The target is a heterokaryon incompatibility domain-containing protein from Hortaea werneckii, possibly a single domain of it, and the binder is a 64-residue minibinder.

Target sequence: MQQSQRAIEPSFAFTYTPLGLRNLRFIRILPGAFDEDLSCEVLVLDQDTAPKYTAISYTWGTDFRKGYKIRIAGYELSVGGNCLYALRQARYFLEQGTLVWIDAICINQSDLQEKGRQVSRMGEIYQQADRVFACIGRMGENTDHELLRLLSAQNDRARSDFSGMLSISGSPE

Starting binder sequence: MSFWDRLRRKMARNPDGLRISEDGQVTPAPNPDDEPDEDDAGFPDEEKIVILVPPELLAEIRRR

The predicted pose of the binder on its target:
């Protein structure tokens, strides 16, 4: 019997273990270039004694477009493009070794009881974080136009300090 | 109210307090005249929030 062709496929996807009621999951993003594939370690810690961590917030956009894979604890996890991009931004800016909390990964989204408990605590999780990264996704259909306008208005004000000209040719309006 | 709705509201109240770094980090400056807002229960202090802006978007903003 030939045994060289074992399927090692999705049954080796990252599998969550049950999360204790007072626990949070964290990841550490391993270093790499911005476009390099992502690898993360996973830690489960007591929320009352957890060290400092950074929480990531990003808009999910299309909820279940899971066309990308990342490595978590040596296994594969499918993620959406907005999650992937947020993780790349965080890897670029974070000090190496920083604990990270991000709902798409740190909550077992397939466990509805865990999801309900963790979602109800998200305000506490963000408030207790040492820092919160609010990740604006790439320009596209999910772009937060109100936030973009606020950022553009700040930049326009700095530029309008020259000679008082208002909208000659550099402004669409 | 979502995290993003609250963030946009706070930035709109103090738009001149936004600082944009060369690498695309945007930090709201705390306004000492800002009134405490009880509606912000469960929302992180503004000084803990860093908005990360993609490089292509940052370049577009600065080009204007």
């Amino acid at each position: 019997m030939q045994q060289s062709q074992r399927a090692i496929e999705p049954s080796f996807a990252f599998t969550y273990t049950p999360l204790g009621l007072r626990n949070l999951r964290f990841i550490r993003i391993l270093p790499g270039a911005f476009d390099e594939d992502l690898s993360c370690e996973v830690l489960v810690l007591d929320q009352d004694t957890a060290p400092k961590y950074t929480a990531i917030s990003y808009t999910w956009g299309t909820d279940f477009r899971k066309g990308y894979k990342i490595r978590i604890a040596g296994y594969e996890l499918s993620v959406g493009g907005n999650c992937l991009y947020a993780l790349r931004q965080a890897r670029y800016f974070l000090e190496q070794g920083t604990l990270v909390w991000i709902d798409a990964i740190c909550i077992n989204q397939s466990d509805l009881q865990e999801k309900g408990r963790q979602v109800s605590r998200m305000g506490e999780i963000y408030q207790q974080a040492d820092r919160v990264f609010a990740c604006i996704g790439r320009m596209g259909e999910n772009t937060d136009h109100e936030l973009l306008r606020l950022l553009s208005a700040q930049n326009d004000r700095a530029r309008s300090d020259f000679s008082g000209m208002l909208s000659i040719s550099g402004s669409p309006e | 109210m979502s995290f993003w709705d609250r963030l946009r509201r706070k930035m709109a109240r103090n738009p001149d307090g936004l600082r944009i770094s060369e690498d695309g980090q945007v930090t709201p400056a705390p306004n000492p005249d800002d009134e405490p807002d009880e509606d912000d229960a469960g929302f992180p202090d503004e000084e803990k929030i860093v908005i990360l802006v993609p490089p292509e978007l940052l370049a577009e903003i600065r080009r204007r």

The site centers on the target strand R131 to C135, which pairs with the binder's third strand. Around it lie S57 and Y58, a helix bearing Y85, Q89 and F93, and a stretch presenting acidic D144 and E146 beside L147, L148, L150 and L151. All structures and binding outcomes here are computational estimates, and none has been measured. Each mutant is compared with the parent sequence, the best design up to that point, and substitutions are always in the binder.

L to Q at position 7 with I to A at position 61 is strongly disfavored by the calculation. In the parent, binder L7 only grazes target A134, while I61, on the second helix, rests against target L148, L151 and N155. Alanine would leave those leucines less covered, but the mutant cannot be placed reliably, and either substitution could be responsible.

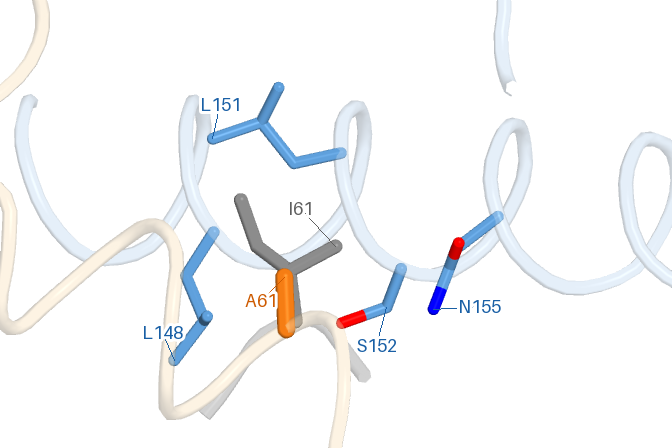
I to A at position 61 beside target L148, L151, S152 and N155, with the old side chain gray, the new one orange and target residues blue. Only one of the repeated predictions is pictured each time, with dashes for its possible hydrogen bonds; some don't hold up in repeat predictions, and the text doesn't count them.

R to A at position 8 is expected to reduce affinity. From the binder's first helix, arginine forms salt bridges with target D144 and E146, whereas alanine merely brushes E146 and L150. This acidic patch appears to suit a long, positively charged partner.

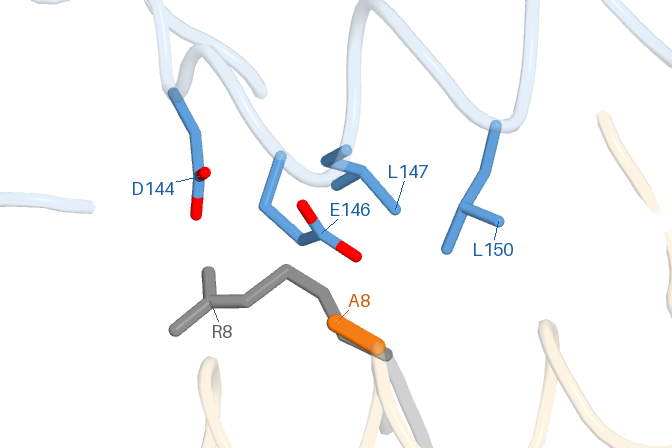
R to A at position 8, near target D144, E146, L147 and L150.

For K to Y at position 48 with P to Y at position 54, the predicted effect is strongly negative. These loop positions flank the binder's third strand. K48 hydrogen-bonds to the backbone of target A129 and V132, and P54 nestles against target Y85 and I136. A bulky ring might crowd either end, though no dependable pose emerges to show which.

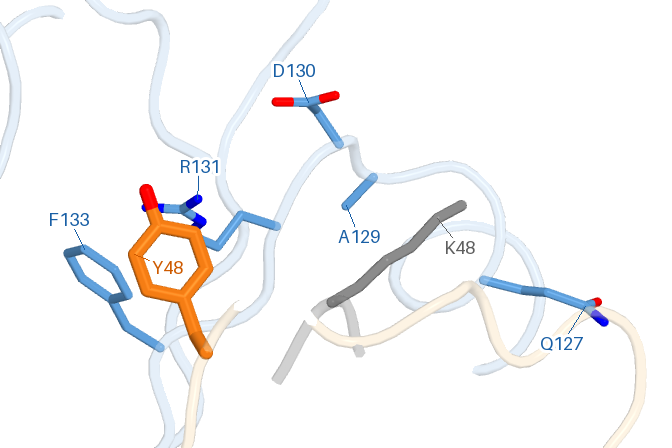
K to Y at position 48, laid onto the earlier design's pose, near target Q127, A129, D130 and R131.

G to S at position 42 with P to K at position 54 is also heavily disfavored by the calculation. Binder G42, in a loop, skims target G123 and Q127. Serine restricts the backbone there, while lysine replaces a compact nonpolar ring with a flexible charged chain. The pose is again uncertain, and although position 54 recurs, its role is not isolated.

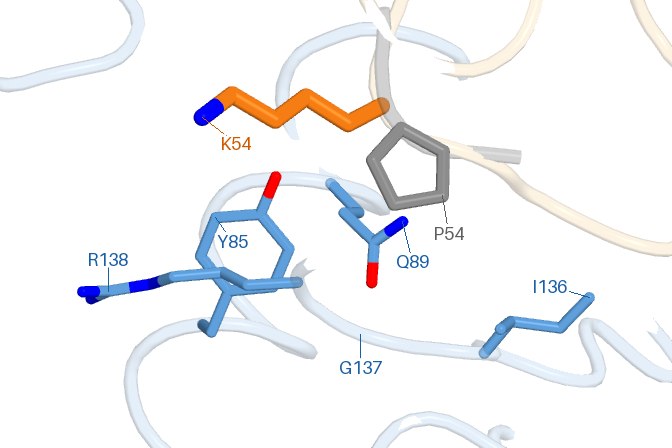
P to K at position 54, near target Y85, Q89, I136 and R138.

M to V at position 11 with Q to M at position 25 is expected to enhance affinity. On the first helix, valine keeps methionine's contacts with target L147 and L150, gives up L151 and adds a backbone hydrogen bond to Q154. On the second strand, M25 meets target F93 as glutamine did, but offers the ring a less polar surface. Binder A12 also gains contact with target L150. Either substitution may supply the benefit, and both enter the parent sequence.

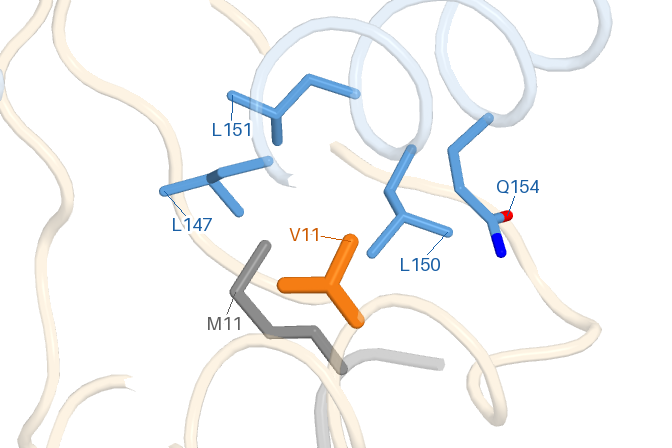
M to V at position 11, near target L147, L150, L151 and Q154.

L to W at position 52 has a large negative predicted effect. Leucine, on the binder's third strand, fits among target Q89, F93, F133 and C135. Tryptophan preserves the backbone pairing with A134 and I136, but loses F133 and C135 and reaches Y85 instead. The indole seems too large to sit where leucine does.

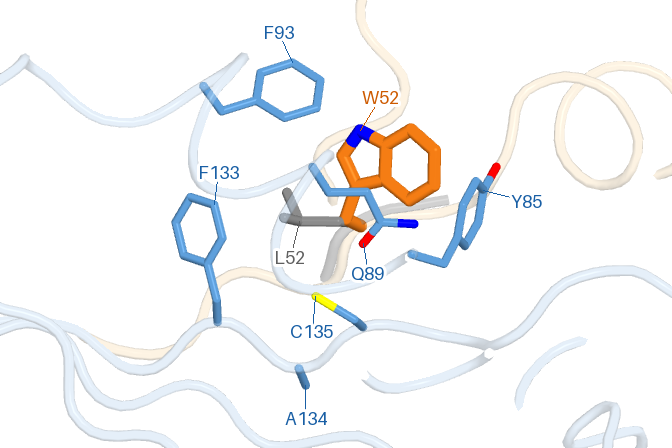
L to W at position 52, among target Y85, Q89, F93, F133 and C135.

The calculation favors P to Q at position 15 with E to V at position 46, both in loops. Binder P15 has a backbone hydrogen bond to target R157, whereas glutamine makes only glancing contact with L150, Q154 and R157. Position 46 has no persistent target contact before or after. The contacts do not explain the gain, and both substitutions are carried forward.

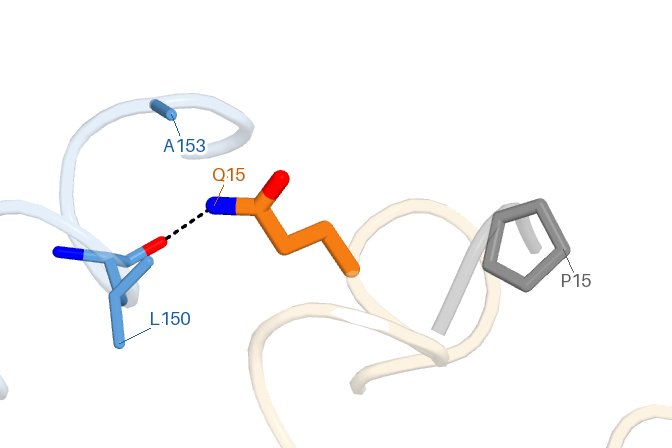
P to Q at position 15, with the old binder laid onto the new pose, near target L150 and A153.

A to E at position 12 with D to I at position 16 is expected to reduce affinity sharply. Glutamate on the first helix still meets target L150, now putting a charge against a leucine. In the following loop, isoleucine loses aspartate's faint contact with target R157. Binder R8 also loses contact with target D144 and its salt bridge to E146. Poorer charge matching is plausible, but the two substitutions cannot be separated.

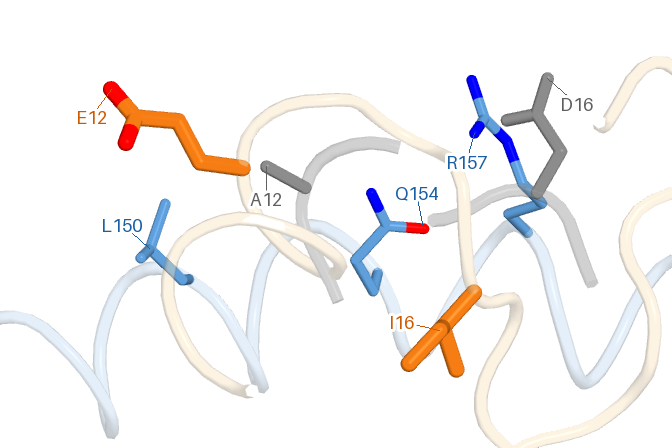
A to E at position 12 and D to I at position 16, near target L150, Q154 and R157.

With P to V at position 54 alone, the predicted effect is negative. Valine contacts target Q89 in place of Y85 and I136. Further along, the binder's second helix loses the E56 salt bridge to target R138 and the I61 contact with N155. Proline's rigid ring may both fit this spot and set the path of that helix, consistent with the tyrosine and lysine mutants.

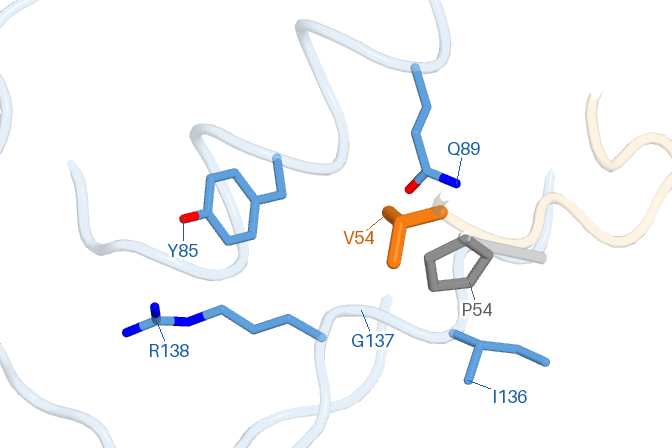
P to V at position 54, near target Y85, Q89, I136 and R138.

P to M at position 28 is favored by the calculation. Neither residue, on the binder's second strand, makes lasting contact with the target, and the salt bridge from binder R8 to target E146 is lost. Methionine restores a backbone NH and might help the binder's own fold, but the interface offers no explanation. The substitution joins the parent sequence.

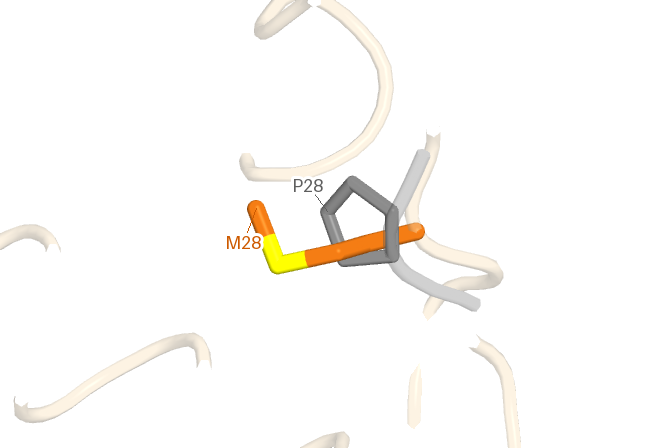
P to M at position 28, with no target residue close enough to be drawn.

K to L at position 48 leaves predicted affinity essentially unchanged. Leucine loses lysine's hydrogen bonds to the backbone of target Q127 and A129, but keeps the main-chain pairing with V132. The lysine's charged tip therefore seems dispensable, and the parent sequence stands.

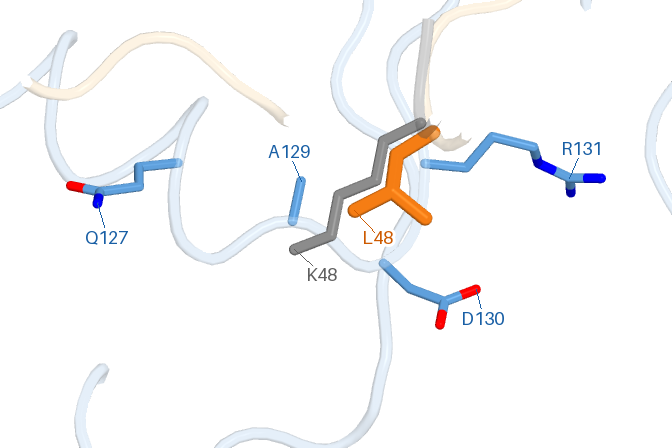
K to L at position 48, near target Q127, A129, D130 and R131.

The calculation is likewise indifferent to K to R at position 48. Arginine retains the positive charge, the bond to the backbone of target Q127 and the pairing with V132, but not the bond to A129. The position evidently tolerates different chemistries, and lysine stays.

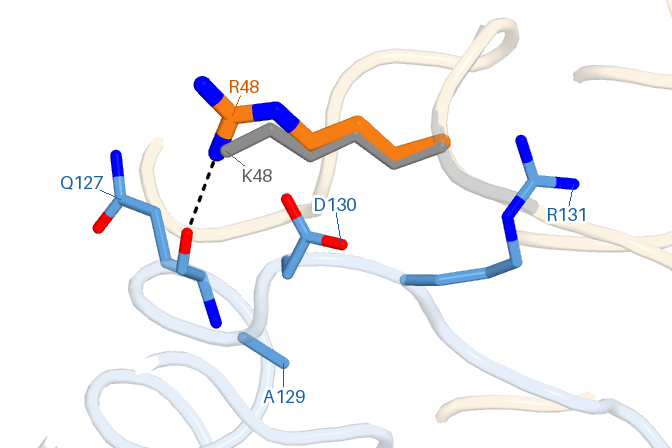
K to R at position 48, near target Q127, A129, D130 and R131.

For A to L at position 12 with V to P at position 50, the predicted effect is neutral. Leucine contacts target L150 as alanine does. Proline, lacking a backbone NH, drops the third strand's hydrogen bond to target V132 and also loses R131, while retaining F133 and the bond to A134. New contacts from binder M25 to target F133 and binder I49 to target V132 may compensate. Neither substitution is kept.

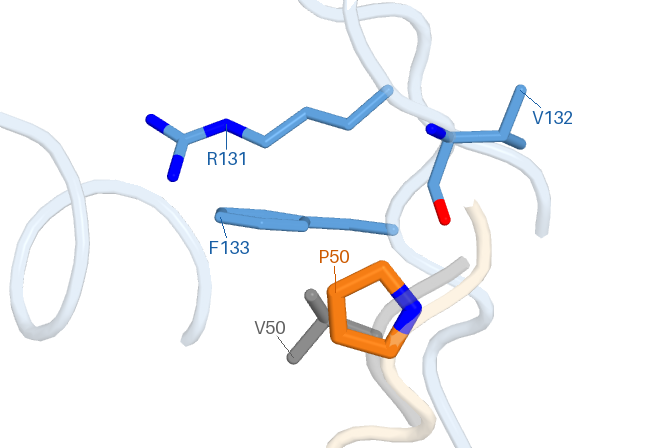
V to P at position 50, near target R131, V132 and F133.

W to Q at position 4 with E to D at position 56 is expected to make little difference to affinity. On the first helix, tryptophan lies against target S57, Y58, A134, C135 and L147, and glutamine trades all this for a hydrogen bond to D144. On the second helix, aspartate keeps the bond to the backbone of target M139 and adds contact with R138. Gains may offset losses, or the tryptophan may matter less than its footprint suggests. The parent sequence is retained.

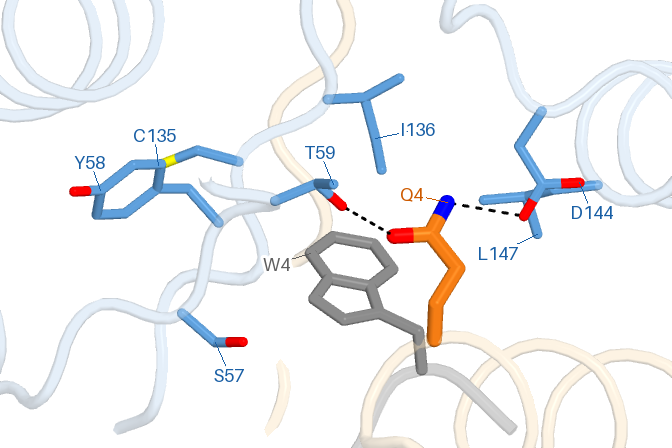
W to Q at position 4, near target S57, Y58, C135, D144 and L147.

L to V at position 7 with K to V at position 48 is disfavored by the calculation. Binder V7 settles against target L147, while V48 exchanges the bonds to target Q127 and A129 for contact with R131. Binder P44 loses target Y126 and V132. Since leucine at 48 forgoes the same bonds harmlessly, valine's branched shape, in that loop or in the first helix, is a likelier cause.

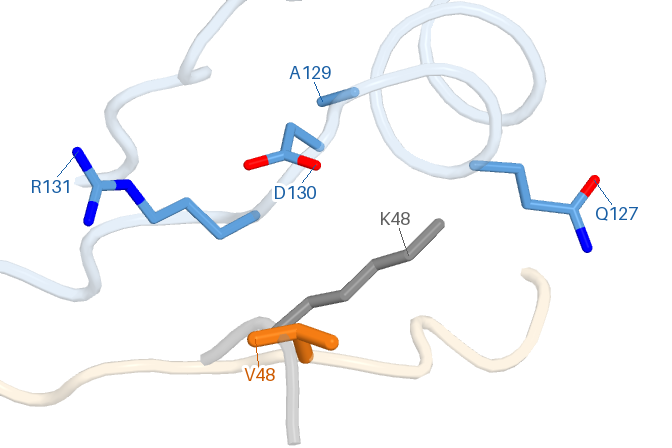
K to V at position 48, near target Q127, A129, D130 and R131.

L to F at position 18 with D to P at position 23 is expected to reduce affinity. On the first strand, phenylalanine meets target L151 and Q154 just as leucine does. Proline in the nearby loop has only slight contact with target F93, where aspartate sits snugly, and binder E56 loses its bond to target M139. Added bulk or a stiffened loop could be responsible.

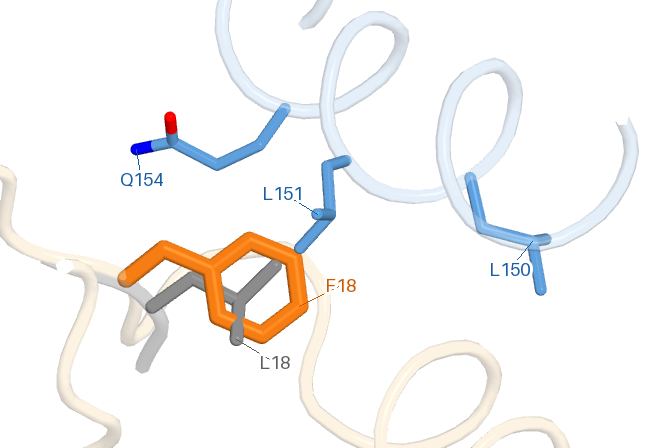
L to F at position 18, near target L150, L151 and Q154.

The best design overall is the parent sequence carrying V11, Q15, M25, M28 and V46. Its modelled interface is confident, and the calculation favors it strongly over the start.

Final binder sequence: MSFWDRLRRKVARNQDGLRISEDGMVTMAPNPDDEPDEDDAGFPDVEKIVILVPPELLAEIRRR

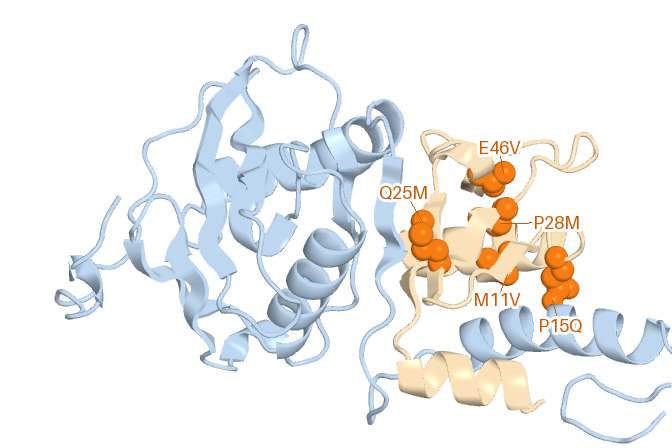
The whole final complex, with the target pale blue, the binder pale orange and side chains that differ from the start as orange spheres.

For this target, the predictions favor a binder strand paired with target V132, A134 and I136, with leucine at binder position 52 against target F133 and C135, and proline at 54 against Y85 and I136. They favor arginine at binder position 8, facing target D144 and E146. In the best design, nonpolar binder V11, A12, L18, L57 and I61 cover the target's leucines, M25 meets target F93, and F3 and W4 lie beside target S57, although these are not tested individually. Position 48 accepts lysine, arginine or leucine, positions 4 and 50 tolerate change in the pairs tried, and methionine is preferred to proline at 28, away from the interface. The predictions argue against tryptophan at 52, replacing P54 and shortening R8. With less certainty, they also discourage a charge at 12 and a smaller side chain at 61.